The binder covered a surface of loops on a reactive intermediate/imine deaminase from Actinomycetota. One loop offered two aspartates and an exposed, glycine-rich backbone, while neighbouring loops presented proline, alanine and leucine side chains. The binder was an antibody Fv, and every structure, like every gain, loss or lack of change in binding, was a computational estimate rather than a measurement.

Target sequence: MAEFITEGPGVPPAAGPYSAGVVSGDLCFLSGQIALDPDGAGLVGATTAEQIRQALRNLFAVAAAGGFAANEVVLINVLLTDVGDFPVVNDAYAAELPDGHRPARMTFQAAALPLGAKVEVQGFARHA

Starting binder: VH: EVQLVESGGGLVQPGGSLRLSCAASGFDFSTSYMHWVRQAPGKGLEWVAYILPYSGSTYYADSVKGRFTISADTSKNTAYLQMNSLRAEDTAVYYCARRSIEPGSRRLDYWGQGTLVTVSS VL: DIQMTQSPSSLSASVGDRVTITCRASQSSVKDVAWYQQKPGKAPKLLIYSTSTLQSGVPSRFSGSRSGTDFTLTISSLQPEDFATYYCQQLYNSRITFGQGTKVEIK

The predicted pose of the binder on its target:
């Protein structure tokens, strides 16, 4: 049966009636993450670059809580409220990835994101 | 203008129940963390609970967990504190407070005037 | 659980004095604190947040600083209206903790 991930080191507090991640066999489905502070202080970061770094750290913390290494995250979707931030997002995004790890990615502009976030990331992991 | 107005305080017997209300205006209630903080007579401040109305996420101090329920009605811009199984040590002025809307905020920038709850035989 | 220990619990000082209040966090995980002023019969008022940032409308005689797990509120020149009780506050792991308070009395 599925294993529901709701907490762990670096995993932000629950934000609604869903799991931060779901493990099913060799797969981990990672819920969308905005730049929530794992300490419970809410959304952090004034810029999209600051927010994507925290959002990715949250995503990888959920993966780790499910037993998946950051280099096992093979797909990351990036949602922006302003696609014009693409270049600064790419630099910040690359800085948070394991060396040499390049997941599949989709990036697009959303009309709005939860709590007024500038970026949301969603992912999928698989054991090698 | 931000305003927070508490109501519902009063005298209640041990084991009783009481519901407090915090009517909010002047800001986006649904995306603001709303807190209850209490102060026993002559004592310091004690955090009780908070809610993010947008998601319904709630957190409680250990001293009230299982007995108190925080909730919010976004259509009325009102937070509530349902207090059950009241004890003498719950006697306090109850404040509602808003967490600052700035990113990463850990501070309570607006407070109501408080409402007194007295738990006595 | 994180404890915030304030010292002193009370003090008496004269107008013009420099007043220092310390709040010690029980763990280094505390990132910053807020400071509140409370006058009798009134709700607390935010003075300082993020350890050292003054809330709008707060006089510049108030300042905040940090050394390790010790957080300090300083009033550089005490005024008659500063007679109040002061609280520090932190948020970590979705929990909020206040210090027990420091009462400042005018001699």
């Amino acid at each position: 049966m599925a294993e529901f991930i709701t907490e762990g080191p670096g995993v932000p507090p629950a934000a609604g009636p869903y799991s931060a991640g779901v493990v099913s066999g060799d797969l981990c489905f990672l819920s969308g993450q905005i730049a929530l502070d794992p300490d419970g202080a809410g959304l952090v970061g004034a810029t999209t670059a600051e927010q994507i770094r925290q959002a990715l750290r949250n995503l990888f913390a959920v993966a780790a809580a499910g037993g998946f290494a950051a280099n096992e995250v093979v797909l990351i979707n990036v949602l922006l409220t302003d696609v014009g931030d693409f270049p600064v997002v790419n630099d910040a995004y690359a800085a948070e990835l394991p060396d040499g790890h390049r997941p599949a990615r989709m990036t697009f502009q959303a009309a709005a994101l939860p709590l007024g976030a500038k970026v949301e990331v969603q992912g999928f992991a698989r054991h090698a | 203008e931000v305003q927070l107005v508490e109501s519902g305080g009063g005298l209640v017997q041990p084991g009783g129940s009481l519901r407090l209300s915090c009517a909010a205006s002047g800001f986006d209630f649904s995306t603001s963390y709303m807190h209850w903080v209490r102060q026993a007579p002559g004592k310091g401040l004690e955090w009780v609970a908070y809610i993010l109305p947008y998601s319904g996420s709630t957190y409680y101090a250990d001293s009230v967990k299982g007995r108190f329920t925080i909730s919010a009605d976004t259509s009325k811009n009102t937070a509530y504190l349902q207090m059950n199984s009241l004890r003498a040590e719950d006697t306090a002025v109850y404040y509602c407070a808003r967490r600052s809307i700035e990113p990463g905020s850990r501070r309570l920038d607006y407070w109501g005037q408080g409402t007194l709850v007295t738990v006595s035989s | 659980d994180i404890q915030m220990t304030q010292s002193p619990s009370s003090l008496s000082a004269s107008v013009g004095d420099r007043v220092t209040i310390t709040c010690r966090a029980s763990q280094s995980s505390v990132k910053d604190v807020a400071w509140y002023q409370q006058k009798p019969g009134k709700a607390p008022k935010l003075l300082i947040y993020s350890t050292s940032t003054l809330q709008s409308g707060v006089p510049s005689r108030f300042s905040g600083s940090r050394s390790g797990t010790d957080f300090t509120l300083t009033i550089s020149s005490l005024q008659p209206e500063d007679f109040a009780t002061y609280y520090c506050q932190q948020l970590y792991n979705s929990r909020i903790t206040f210090g027990q308070g420091t009462k400042v009395e005018i001699k």

Residues are numbered sequentially along each chain, with binder residues marked VH or VL and unmarked residues belonging to the target. Each candidate was compared with the baseline, the best design up to that point.

## Candidate 1: VH 52, VH 101 and VL 92

Together, VH Leu52Phe, VH Ile101Phe and VL Tyr92Arg strengthened predicted binding to the target. In CDR-H3, VH Ile101 had made no lasting contact, whereas phenylalanine lay against target Leu36, Gly42, Leu43 and Leu115, a nonpolar patch suited to an aromatic ring. VH Phe52 in CDR-H2 retained the contact with Leu115, and VL Arg92 in CDR-L3 added a salt bridge to Asp39.

VH Tyr33 also gained hydrogen bonds to the backbone of Gly40 and Gly42, although backbone bonds from VH Gly104 to Leu43 and VL Asn93 to Asp39 were lost. The improvement could not be assigned to any one change, and all three entered the baseline.

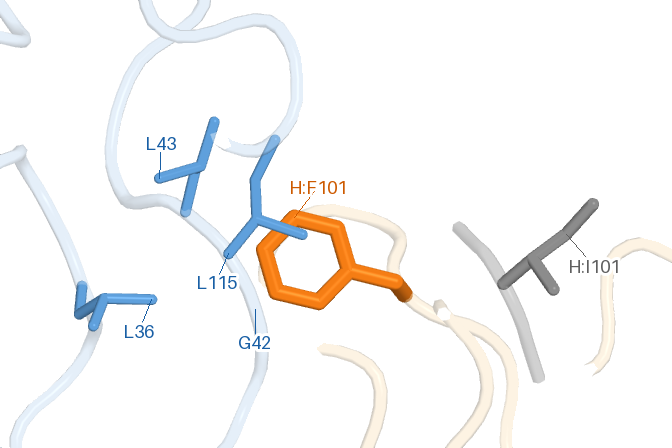
VH Ile101Phe is shown with the old side chain (gray) laid onto the new pose, the new side chain in orange, and target Leu36, Gly42, Leu43 and Leu115 in blue. These views use one predicted model apiece and draw its polar contacts as dashes; the discussion ignores those that don't recur across predictions.

## Candidate 2: VH 105 and VH 107

Carrying VH Ser105Thr and VH Arg107His in CDR-H3, the binder formed a stronger modelled interaction than the baseline did. Threonine only grazed target Ala41, as serine had, and neither residue at VH 107 held a contact. The intervening VH Arg106 gained packing against Asp39, suggesting an indirect effect on the loop, but the contacts gave no clear explanation. Both changes were kept.

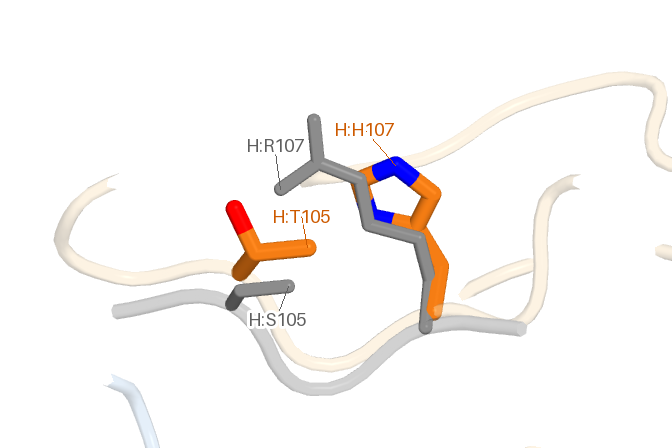
VH Ser105Thr and VH Arg107His are shown with no target residue near enough to draw.

## Candidate 3: VH 104 and VL 94

When VH Gly104Trp and VL Ser94Lys were applied, predicted binding fell sharply. Tryptophan kept the backbone bond to target Ala41 and added packing against Asp37 and Val44. Lysine kept the main-chain pairing with Asp39, exchanged serine's other bond there for bonds to the Val11 and Pro38 backbone, and touched Pro12 and Pro13. Elsewhere, packing against Gly40, Pro114 and Leu115 diminished. The larger side chains may have shifted the binder, though their effects were not separated, and neither was retained.

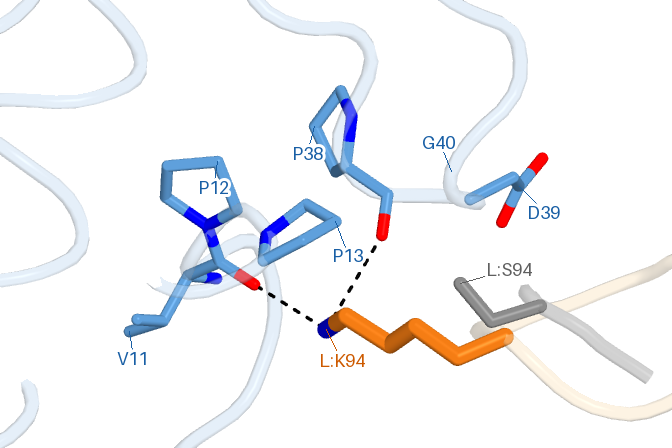
VL Ser94Lys is shown with target Val11 to Pro13 and Pro38 to Gly40.

## Candidate 4: VH 103

The VH Pro103Glu variant kept about the same predicted affinity. This CDR-H3 proline had only brushed target Ala41 and Leu43, while glutamate formed a hydrogen bond to the Gly45 backbone. The bond may have been offset by the cost of desolvating a charge or loosening the loop. Proline stayed in the baseline.

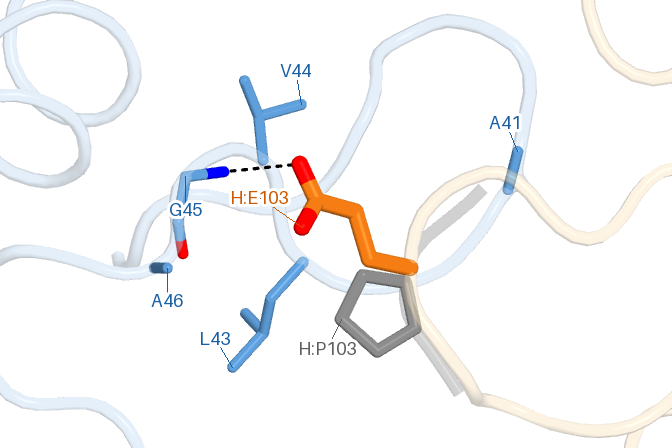
VH Pro103Glu is shown beside target Ala41 and Leu43 to Ala46.

## Candidate 5: VH 33

Carrying VH Tyr33His in CDR-H1, the binder was predicted to bind far worse than the baseline. Tyrosine had rested on target Gly40 and hydrogen-bonded to the backbone of Gly40 and Gly42. The shorter histidine probably could not span that distance, although the variant could not be placed reliably enough to tell. The change was discarded.

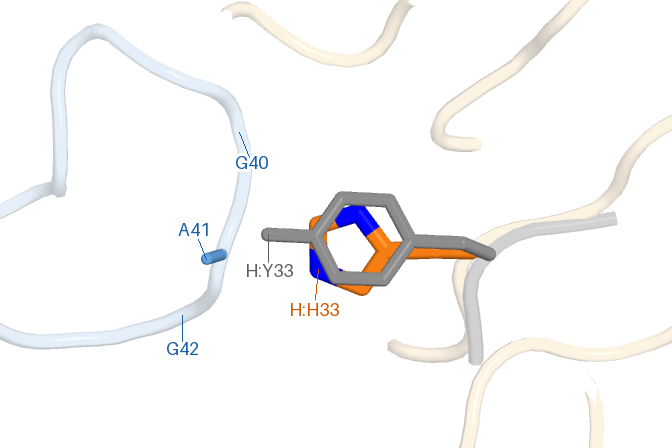
VH Tyr33His is laid onto the baseline pose beside target Gly40, Ala41 and Gly42.

## Candidate 6: VH 34 and VH 57

The pair VH Met34Ile and VH Ser57Lys weakened computed binding. In CDR-H2, serine's hydrogen bond to the backbone of target Ala14 gave way to lysine packing against Pro13, and VH Tyr54 left Pro114. A small side chain may fit better here, but VH 34, which had no stable target contact in either form, could have acted through the antibody's own packing. Neither change was kept.

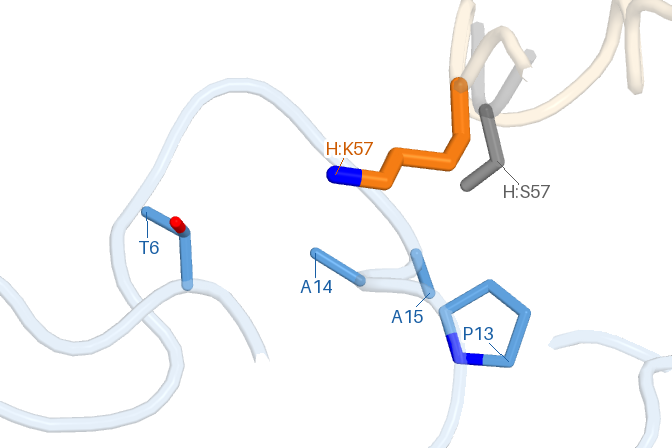
VH Ser57Lys is shown with target Thr6, Pro13, Ala14 and Ala15.

## Candidate 7: VH 101

When VH Phe101Tyr was introduced, predicted binding dropped steeply. Tyrosine still lay against target Gly42, Leu43 and Leu115 and added a hydrogen bond to the Leu115 backbone, but it lost Leu36, and some packing elsewhere disappeared. The leucine patch apparently accommodated a polar hydroxyl poorly, even when that group found a partner. Phenylalanine remained.

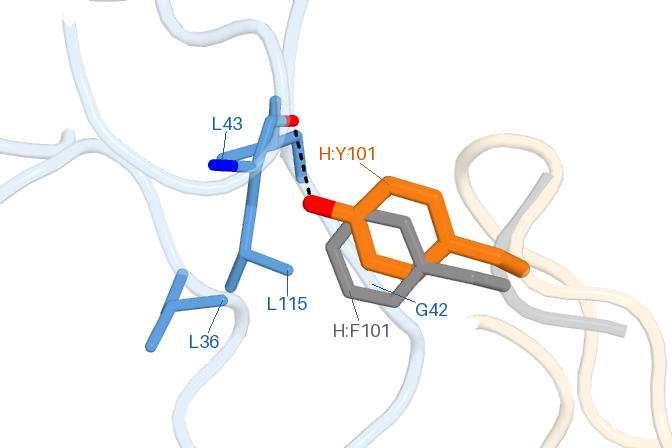
VH Phe101Tyr is shown among target Leu36, Gly42, Leu43 and Leu115.

## Candidate 8: VH 103

The VH Pro103Phe variant lost predicted affinity. In place of proline's glancing contacts with target Ala41 and Leu43, the ring reached Gly45 and Ala46, while VH Thr31, VH Tyr33 and VH Tyr54 lost packing against Leu115, Gly40 and Pro114, respectively. Glycine and alanine offer a ring little surface, perhaps too little to repay that disturbance. The baseline was unchanged.

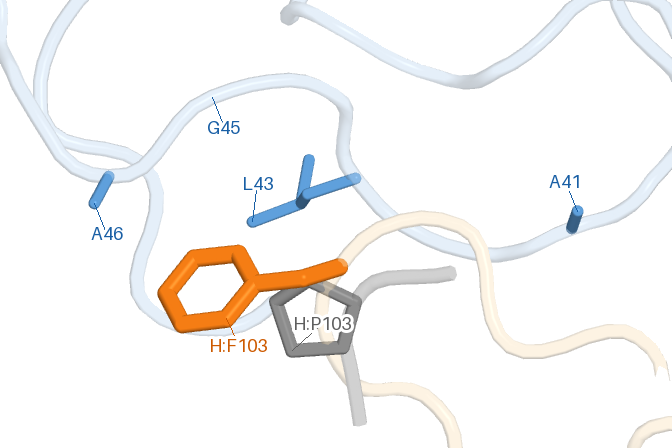
VH Pro103Phe is shown with target Ala41, Leu43, Gly45 and Ala46.

## Candidate 9: VL 92

Carrying the reversion VL Arg92Tyr, the binder was expected to bind much like the baseline. Tyrosine preserved the packing against target Asp39 without the salt bridge, and VL Lys31 formed one instead, possibly compensating. Arginine was retained, but it seemed unlikely to have been the main source of the first candidate's gain. The VH Thr31 contact with Leu115 and the VH Tyr54 contact with Pro114 also vanished here, so their loss alone hardly explained the earlier declines.

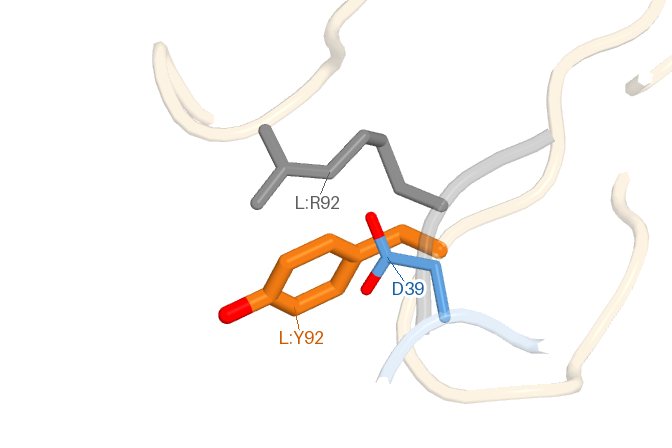
VL Arg92Tyr is shown beside target Asp39.

## Candidate 10: VH 33 and VH 101

Combining VH Tyr33Arg with VH Phe101Ser greatly weakened predicted binding. No dependable bound arrangement emerged, so new contacts could not be assigned. The likely cause was removal of both the tyrosine that bonded to target Gly40 and Gly42 and the ring that covered the leucine patch. Both changes were dropped.

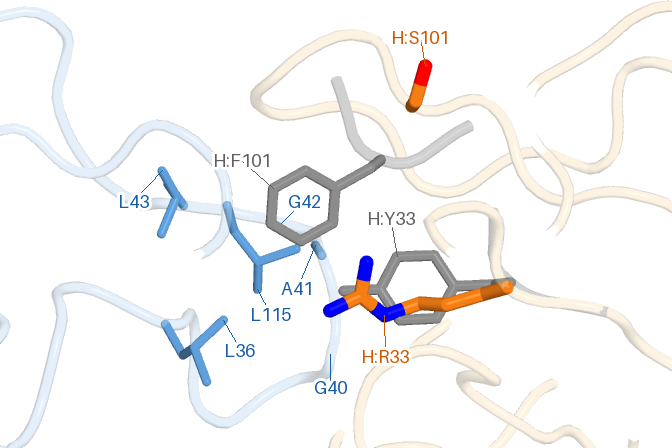
VH Tyr33Arg and VH Phe101Ser are laid onto the baseline pose with target Leu36, Gly40 to Leu43 and Leu115.

## Candidate 11: VH 54 and VH 99

With VH Tyr54Phe and VH Arg99Pro applied, computed binding went down by a large margin. The CDR-H2 tyrosine had contacted target Pro114 and Leu115, and the CDR-H3 arginine had hydrogen-bonded to the Gly40 backbone. The variant's placement was uncertain. Proline, which cannot donate that bond and restricts the backbone, was the more plausible cause, but it was not tested alone. The baseline stood.

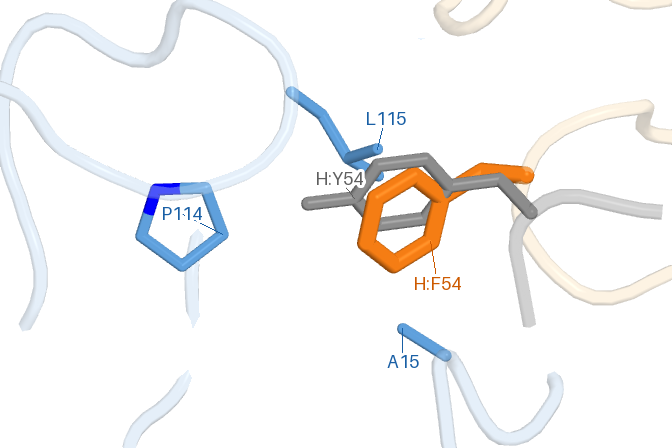
VH Tyr54Phe is shown with target Ala15, Pro114 and Leu115.

## Candidate 12: VL 94

The VL Ser94Arg variant gained predicted affinity. Arginine preserved the main-chain pairing with target Asp39, replaced serine's other bond there with one to the Pro38 backbone, and packed against Asp39. VH Ser57 also came to rest on Pro13. A long, positive hydrogen-bond donor plausibly suited this acidic loop, and the change joined the baseline. Lysine had also reached Pro38, so the third candidate's decline may have reflected the accompanying tryptophan or lysine's different placement.

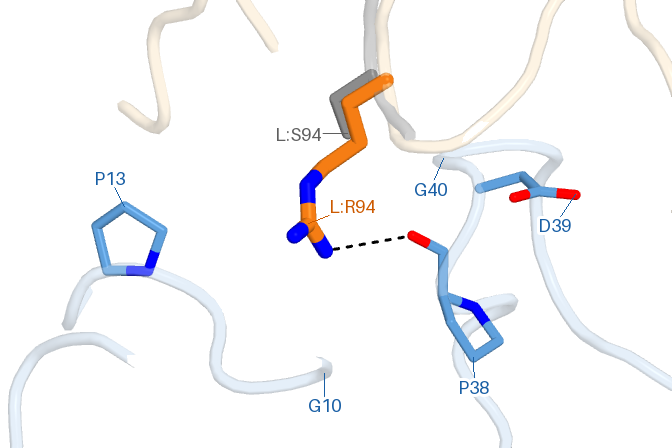
VL Ser94Arg is shown with target Gly10, Pro13 and Pro38 to Gly40.

## Candidate 13: VH 57, VH 99 and VL 94

Carrying VH Ser57Phe, VH Arg99Leu and VL Arg94Tyr, the binder bound far worse than the baseline in the prediction. The original residues had engaged target Pro13, Gly40, and Pro38 with Asp39, respectively, and the variant yielded no trustworthy complex. Losing two arginines from the acidic loop was a reasonable explanation, as was crowding near Pro13. None of the changes was carried forward.

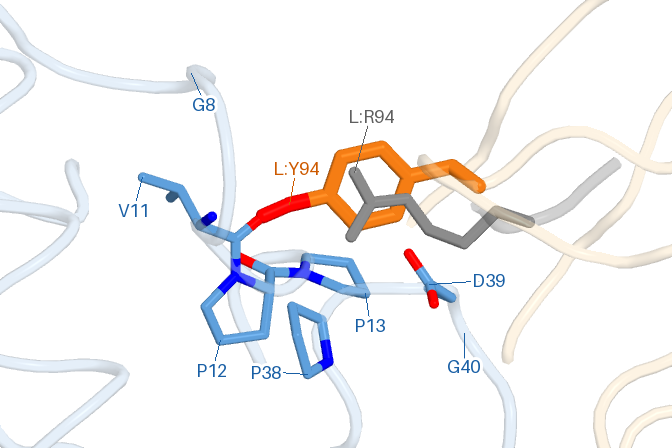
VL Arg94Tyr is shown with target Gly8, Val11 to Pro13 and Pro38 to Gly40.

## Candidate 14: VH 104

VH Gly104Asp in CDR-H3 left predicted binding essentially as it was. Aspartate kept the backbone bond to target Ala41 and added another to Leu43, with some extra packing nearby, but its negative charge lay close to Asp37. Repulsion may have cancelled the gains. Glycine was retained.

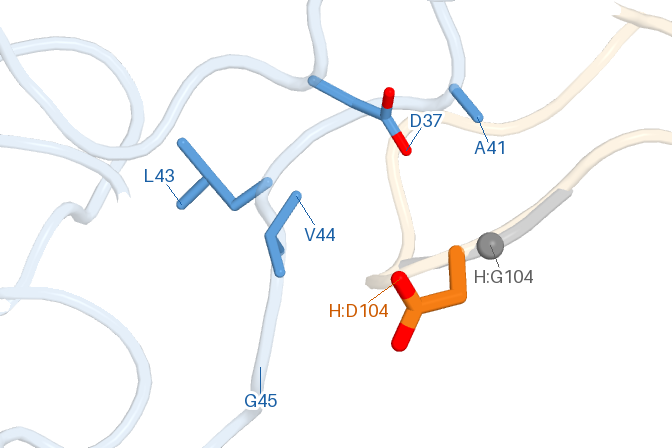
VH Gly104Asp is shown with target Asp37, Ala41 and Leu43 to Gly45.

## Candidate 15: VH 100 and VH 102

With VH Ser100Ala and VH Glu102Gln, the binder formed a modelled interaction that roughly matched the baseline's. Neither residue at VH 100 engaged the target steadily, and glutamine merely skimmed target Ala41 and Gly42, where glutamate had skimmed Ala41. These CDR-H3 side chains appeared peripheral, and the changes were not adopted.

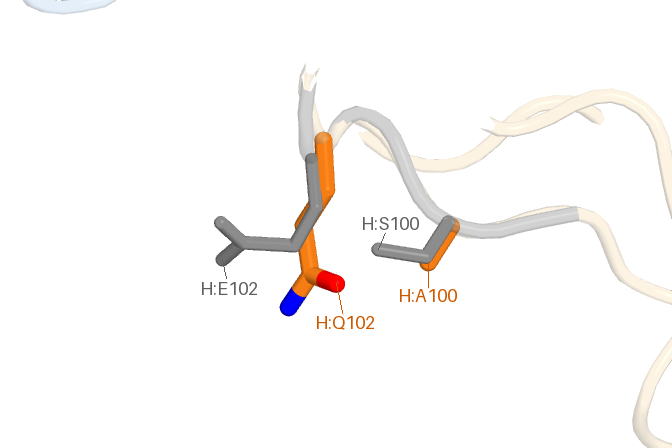
VH Ser100Ala and VH Glu102Gln are shown with no target residue close enough to include.

## Candidate 16: VH 31 and VH 104

When VH Thr31Ser and VH Gly104Asp were applied together, predicted binding stayed about level. Serine in CDR-H1 touched target Leu115 as lightly as threonine did in this baseline. Aspartate again added a backbone bond to Leu43 while approaching Asp37, consistent with the same trade-off as before. Neither change was kept.

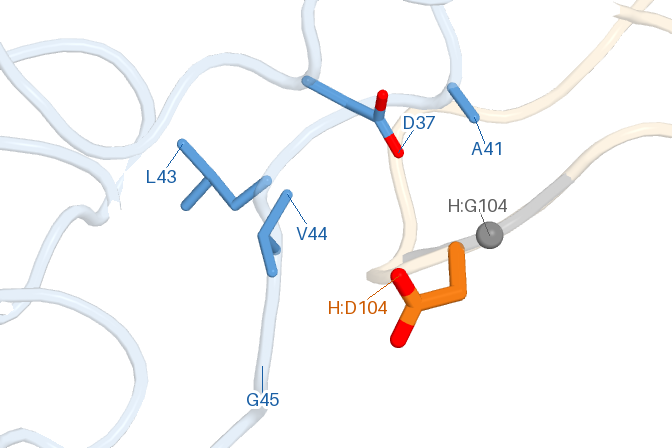
VH Gly104Asp is shown in this candidate beside target Asp37, Ala41 and Leu43 to Gly45.

## Candidate 17: VH 54, VH 106 and VL 92

The variant with VH Tyr54Phe, VH Arg106Ser and VL Arg92Lys suffered a large loss of predicted affinity. Phenylalanine maintained the contact with target Leu115, and lysine the salt bridge to Asp39. Serine, however, replaced neither VH Arg106's salt bridges to Asp37 and Asp39 nor its packing against Asp39 and Ala41. That loss was the likeliest cause, although it was not isolated, and the changes were rejected.

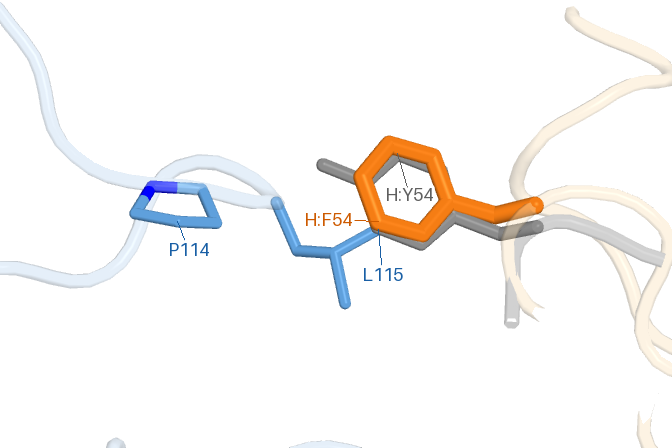
VH Tyr54Phe is shown beside target Pro114 and Leu115.

## The resulting design and the target's preferences

The best design was candidate 12, which combined VH Leu52Phe, VH Ile101Phe, VH Ser105Thr, VH Arg107His, VL Tyr92Arg and VL Ser94Arg. It was predicted to bind far better than the starting antibody, with moderate confidence in the modelled interface.

Final binder: VH: EVQLVESGGGLVQPGGSLRLSCAASGFDFSTSYMHWVRQAPGKGLEWVAYIFPYSGSTYYADSVKGRFTISADTSKNTAYLQMNSLRAEDTAVYYCARRSFEPGTRHLDYWGQGTLVTVSS VL: DIQMTQSPSSLSASVGDRVTITCRASQSSVKDVAWYQQKPGKAPKLLIYSTSTLQSGVPSRFSGSRSGTDFTLTISSLQPEDFATYYCQQLRNRRITFGQGTKVEIK

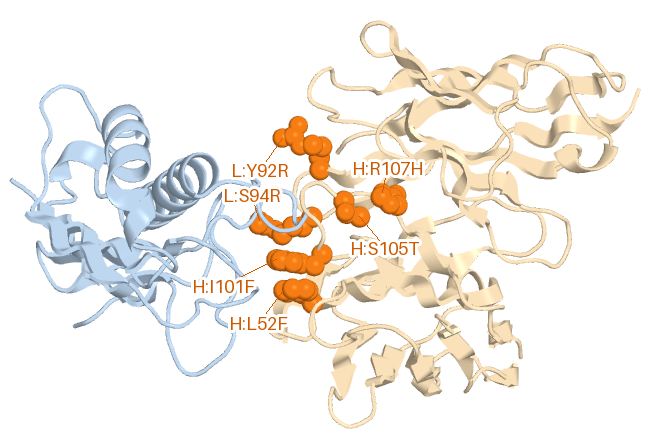
The whole final complex is shown with the target in pale blue, the binder in pale orange and the side chains that differ from the start as orange spheres.

The predictions favored a binder that covered the target's leucine patch while supplying hydrogen bonds and positive charge to its acidic loop. The patch was best served by phenylalanine at VH 101, with aromatic residues at VH 52 and VH 54 beside Leu115. Along the loop, VH Tyr33 and VH Arg99 held the exposed glycine backbone, VH Arg106 bridged Asp37 and Asp39, and VL Arg94 engaged Pro38 and Asp39. Single changes supported the preferences at VH 33, VH 101 and VL 94, whereas those at VH 99 and VH 106 rested on combinations.

VL 92 accepted tyrosine or arginine, and mild changes at VH 31, VH 100 and VH 102 made little difference. The predictions argued against adding a hydroxyl at VH 101, shortening VH Tyr33 or placing phenylalanine at VH 103. Less directly, they disfavored bulky residues at VH 57 and VH 104 and removal of the arginines at VH 99 and VH 106.